Q: Which surface of the target, a bacterial damage-inducible protein, does this minibinder cover?

The target's sequence is MNDELLKLSNQISDILKKLNHTVAVSESSAGGLISAHLLAIPGASAYFIGSAVLYTRKASEAFINVTDEDLTGIRSATQEYALFNARRVKEMLGTTWGIAETGASGPTGNRYGDPAGHSAIAISGLVEESVTISTNNSDRELNMIEFTKKTFEEFISVISD

The starting binder is MKKSPTVKITEEADPDSTAENPEVIFHIKLNLGDGVTIEKTSKTTKPKSRLKQILKDIKEELK

A: It covers an exposed strand, target E128 to S134, and a neighbouring helix carrying K150, E154 and S157. The binder's third strand pairs with that strand through backbone hydrogen bonds from T37, E39, T41 and K43, while its helix meets the target's helix. None of these binders has been made or tested, so every structure and outcome is a prediction. Each mutant is compared with the baseline, the best design so far.

Q: Binder swaps T37V and R50Q would impair recognition of the target. True?

A: True, predicted recognition is greatly impaired, and the mutant has no reliable placement. In the baseline, binder T37 pairs with target S134, while R50 forms a salt bridge with target E129 and hydrogen bonds to S157. Glutamine lacks arginine's charge, which may matter on this acidic patch, though either swap could be responsible.

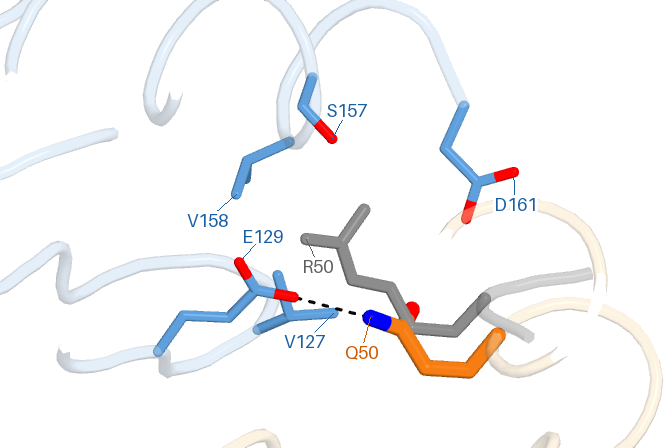
R50Q beside target E129, S157 and D161, with the old side chain gray, the new one orange and target residues blue. The close-ups each come from a single predicted structure, whose polar contacts are dashed; only those that persist from model to model count as bonds in the text.

Q: Would a mutant with D34E, T41S and K43L outcompete the baseline?

A: No, it is expected to lose badly, with no dependable bound arrangement. The original residues hydrogen bond to target N136, S130 and E128 through their backbones. New side chains could in principle keep those bonds, so the harm may be indirect, or involve losing lysine's charge near target E128.

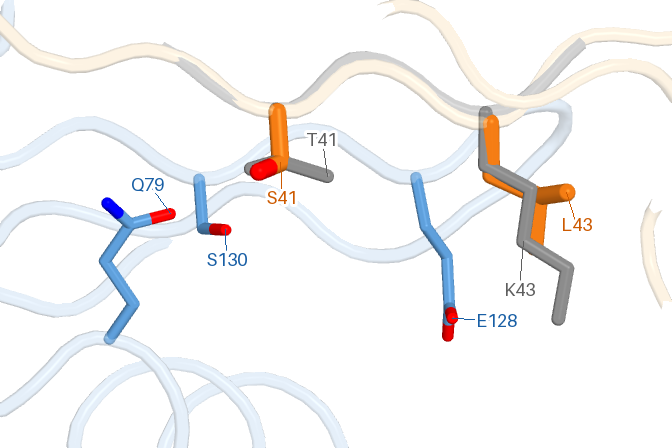
T41S and K43L with target Q79, E128 and S130.

Q: Suppose E39K were present. Would this be a poorer binder?

A: No, it is predicted to be about as good, and the baseline stays. Binder position 39 loses its backbone hydrogen bond to target Q79 but still pairs with T132. That pairing needs no particular side chain, which may be why reversing the charge is tolerated.

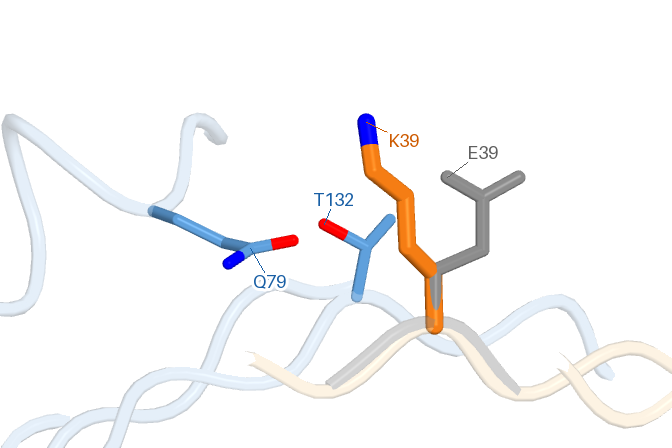
E39K with target Q79 and T132.

Q: P5A would impair recognition. True?

A: Not true; predicted recognition improves, and P5A joins the baseline. Neither proline nor alanine in this binder loop keeps a lasting contact with the target, so the contacts don't explain the gain.

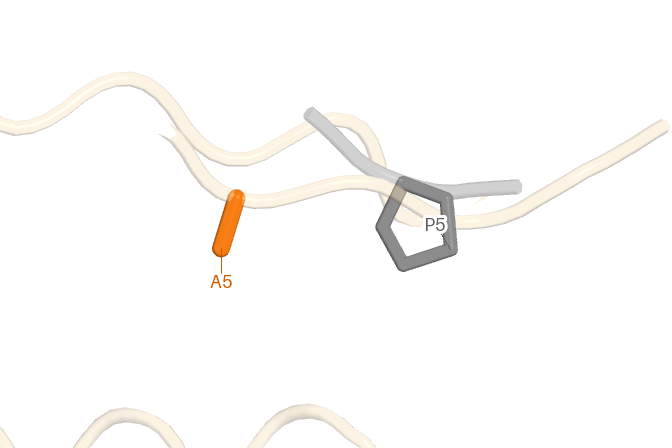
P5A, with the old binder laid onto the new pose.

Q: Would G35D, T37M and E39R together outcompete that baseline?

A: No, the mutant is predicted to lose. Binder D35 gains a backbone hydrogen bond to target N136, and R39 still pairs with target T132. Binder K43 gains a salt bridge to target E128 but nears the like-charged R87. M37, however, loses the backbone pairing with target S134, suggesting a frayed strand, although no swap is isolated.

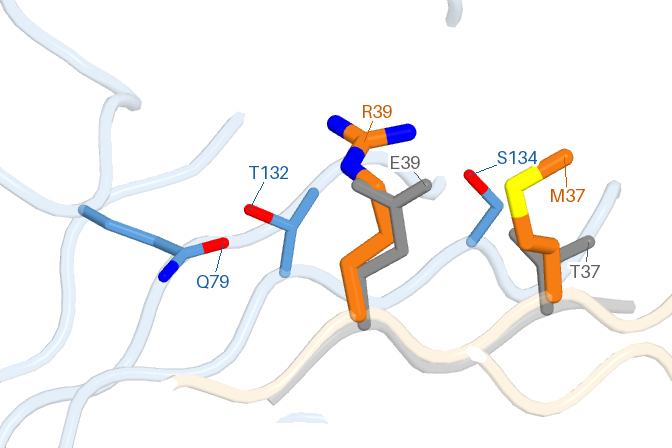
E39R and T37M with target Q79, T132 and S134.

Q: Suppose S4N and H27R were present. Would binding suffer?

A: No, modelled binding is about the same, and neither is adopted here. These positions, in a binder loop and the second strand, stay out of regular contact with the target before and after.

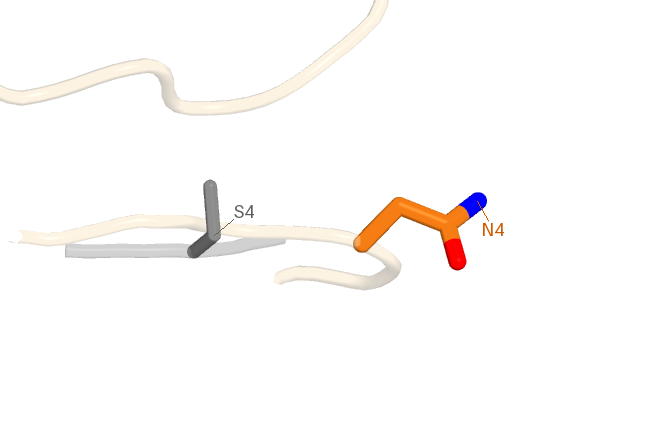
S4N, with the old binder superimposed on the new pose.

Q: S42A, K43R and Q53K would impair recognition. True?

A: True, computed recognition is impaired. Binder A42 lacks the hydroxyl that bonds to target E129, and R43 loses the backbone pairing with target E128. In the binder's helix, K53 bonds to the backbone of target S157, while R50 loses its hold on S157 and V158. The lysine may displace the arginine, and a new bond from binder T41 to target Q79 apparently cannot cover the losses.

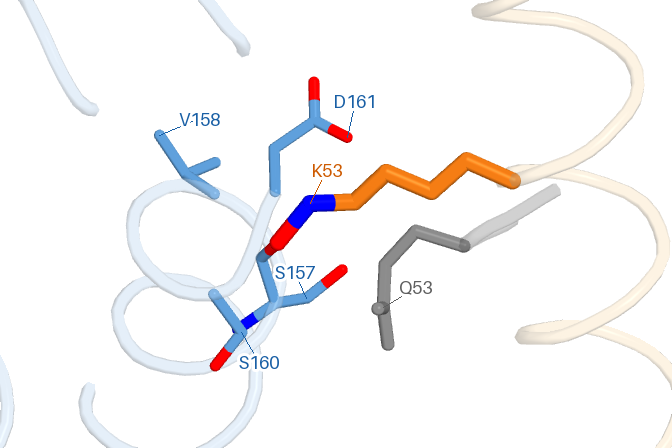
Q53K with target S157, V158, S160 and D161.

Q: Would a mutant carrying V7K, V36R and K43R outcompete the baseline?

A: No, it is predicted to fall far behind. Binder K7 makes no lasting target contact, R36 rests against target T135, and R43 keeps the pairing with target E128 but approaches the positive R87. Repulsion may contribute, as may replacing two strand-favoring valines with charged residues, but the contacts alone hardly explain so large a drop.

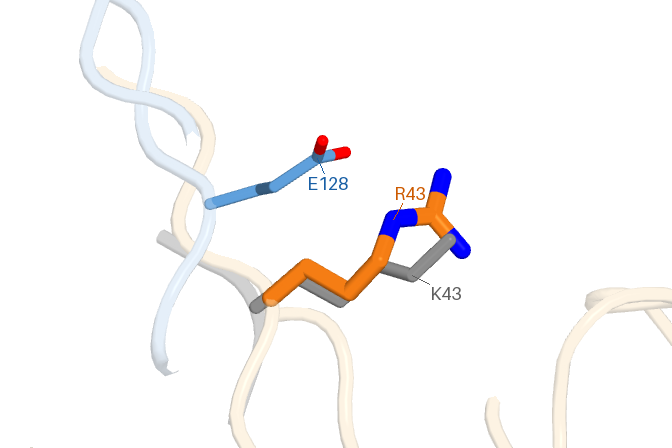
K43R with target E128.

Q: Suppose I38D and E39Y were present. Would the binder be poorer?

A: Yes, far poorer in the prediction, with no trustworthy docking. Baseline I38 lies against target I133 and K150, and binder E39 pairs with target T132. Aspartate puts a charge against a hydrophobic patch, a likely cost, though the tyrosine's share is unknown.

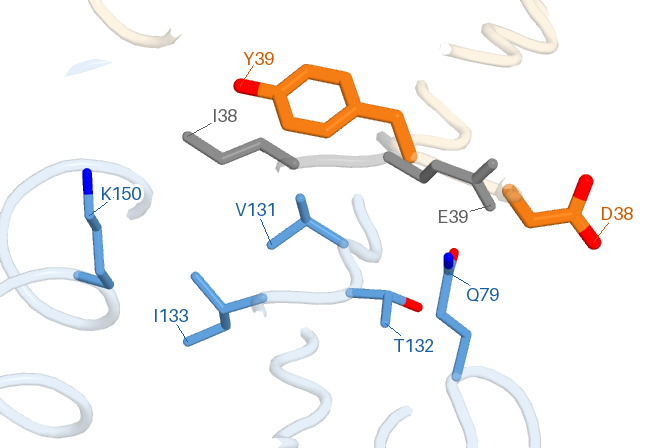
E39Y and I38D with target V131, T132, I133 and K150.

Q: N21E would impair recognition. True?

A: Not true; predicted recognition stays steady, and the baseline stands. This binder loop position engages the target with neither side chain. Binder K43 comes near target R87, apparently at little cost.

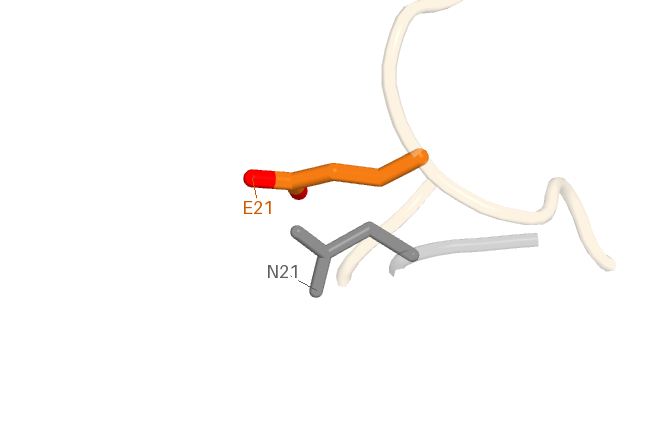
N21E, with no target residue near enough to draw.

Q: Would S4N, I9L and I28V outcompete the baseline?

A: Yes, they are expected to, and all three carry forward. None has a persistent target contact before or after. The conservative swaps in the binder's first and second strands might adjust its own packing, but that is a guess.

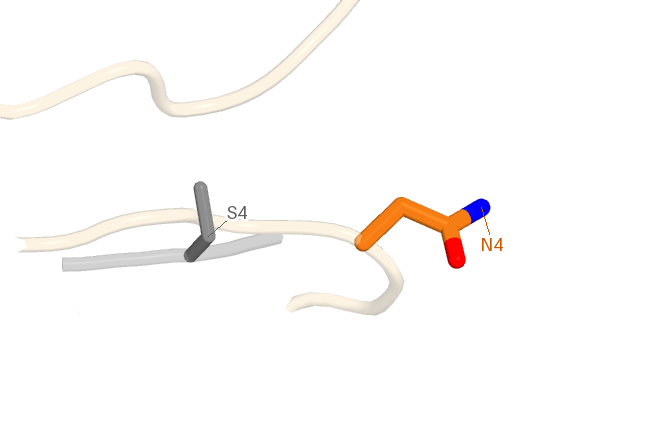
S4N, with the old binder overlaid on the new pose.

Q: Suppose E11Q, D14N and H27R were added. Would that make a poorer binder?

A: No, a better one by prediction, and this becomes the baseline. These strand and loop positions also lack sustained target contacts. Together the swaps make the binder more positive, which might suit an acidic site, but no contact demonstrates it.

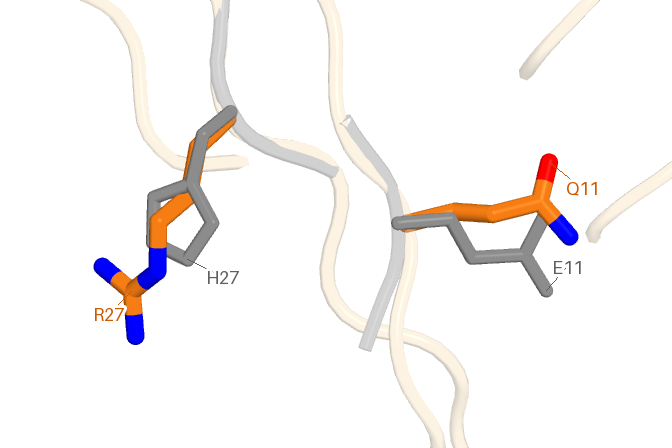
E11Q and H27R, with no target residue close enough to show.

Q: R50S would impair recognition. True?

A: True, and the predicted loss is large. Binder R50 forms a salt bridge with target E129, bonds to the side chain and backbone of S157, and lies against V158 and D161. Serine only grazes D161, and binder I38 also slips off target I133. As a lone swap, this points to arginine's reach and charge as an anchor for the helix.

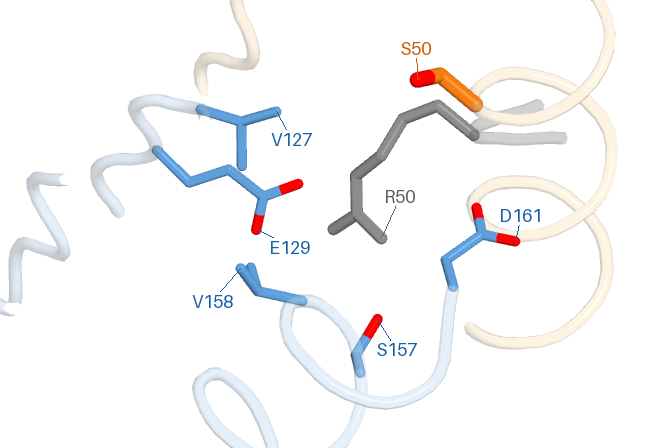
R50S with target E129, S157, V158 and D161.

Q: Would G35S with D57K outcompete the baseline?

A: No, it is predicted to lose heavily, and its position on the target is uncertain. Baseline G35 bonds through its backbone to target S134, and D57 bonds to target S157. Serine might restrict the loop, or lysine might fit poorly between the helices; the effects cannot be separated.

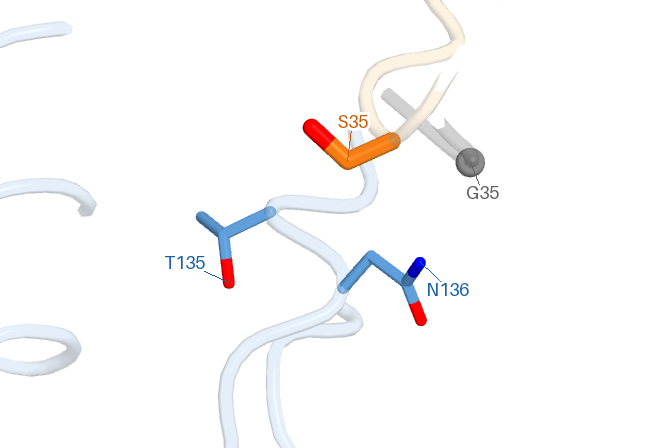
G35S with target T135 and N136.

Q: Suppose G35H, K40V and D57F were present. Would binding be poorer?

A: Yes, computed binding is much poorer, and no credible complex emerges. Besides replacing the same glycine and aspartate, this removes binder K40, which lies across target E129 and V131 and forms a salt bridge with E154. Short, uncharged valine cannot make that bridge, though any of the swaps may contribute.

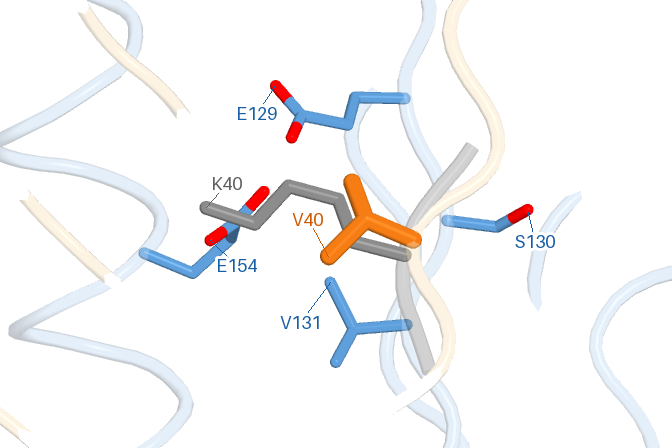
K40V with target E129, V131 and E154.

Q: I38L and D57S would impair recognition. True?

A: Not true; modelled recognition improves, and both enter the baseline. Binder L38 touches target V131 as well as I133. S57 gives up the bond to target S157 and merely brushes E154, while binder R50 gains a salt bridge to target D161. Better hydrophobic fit or less negative charge near target E154 could explain the gain. Either way, aspartate's hydrogen bond looks dispensable.

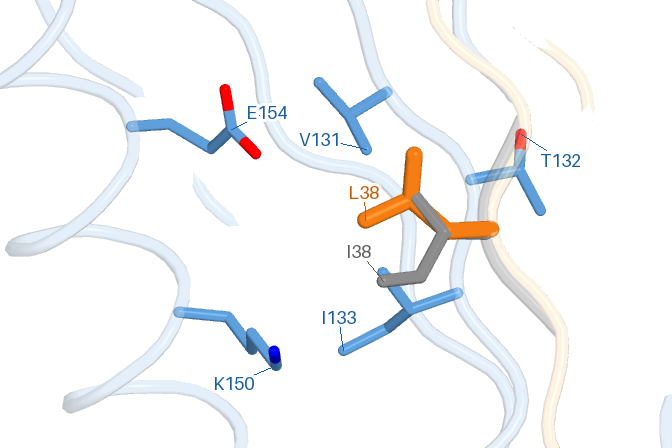
I38L with target V131, I133, K150 and E154.

Q: Would T41E outcompete this baseline?

A: Plausibly not; the predictions look evenly matched, so threonine stays. Binder E41 keeps the backbone pairing with target S130, which probably matters more than the bond that binder E39 loses to target Q79.

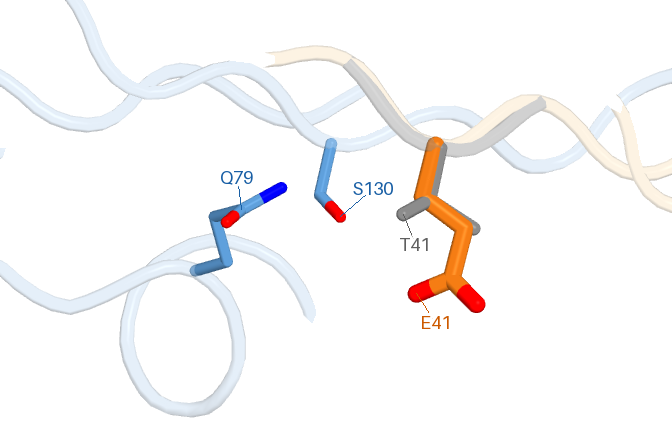
T41E with target Q79 and S130.

Q: Suppose T41W and R50S were present. Would this be a poorer binder?

A: Yes, a far poorer one is predicted. Binder W41 keeps the pairing with target S130, bonds to Q79 and spreads over L83, E128 and E129. But binder S50 offers only a hydrogen bond to target D161 in place of arginine's network, and binder S42 loses its bond to target E129. Since R50S is very costly alone, it probably dominates here.

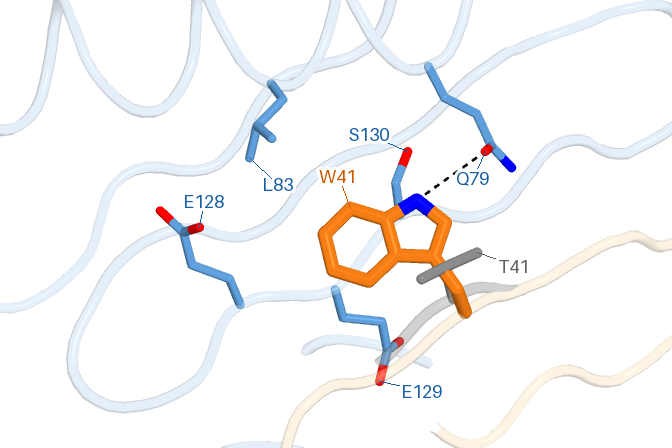
T41W with target Q79, L83, E128, E129 and S130.

Q: Which design comes out best overall?

A: The one carrying S4N, P5A, I9L, E11Q, D14N, H27R, I28V, I38L and D57S. It is predicted to bind far better than the start, with a confidently modelled interface.

Its sequence is MKKNATVKLTQEANPDSTAENPEVIFRVKLNLGDGVTLEKTSKTTKPKSRLKQILKSIKEELK

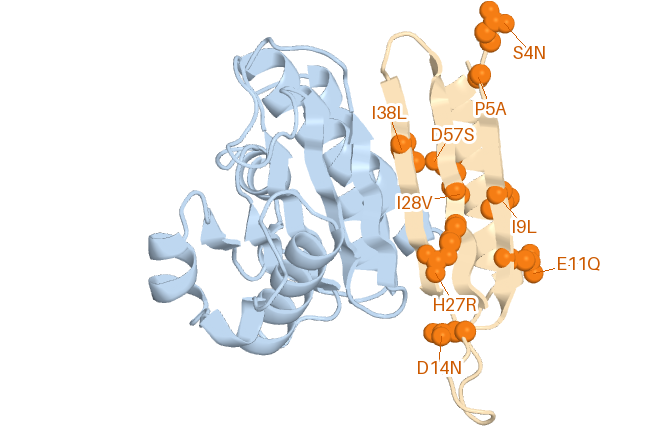
The final complex, with the target pale blue, the binder pale orange and side chains that differ from the start as orange spheres.

Q: What does this target want from a binder?

A: The predictions favor unbroken backbone pairing from binder positions 37, 39, 41 and 43 to target S134, T132, S130 and E128. Side chains there have some latitude, since E39K and T41E are each tolerated. Between those positions, the favored design has a hydrophobic leucine at 38 against target V131 and I133, a lysine at 40 reaching target E154, and a serine hydroxyl at 42 for target E129.

On the binder's helix, the clearest preference is for arginine at 50, long and positive enough to engage target S157, V158 and D161. Binder E61 keeps a salt bridge to target K150, and a small, neutral serine serves at 57. Some swaps away from the interface also help, for reasons the contacts leave open.

The predictions argue most directly against shortening R50. Less certainly, because those swaps come in groups, they also disfavor charging position 38 or the strand valines, and replacing G35, T37, K40, S42 or K43.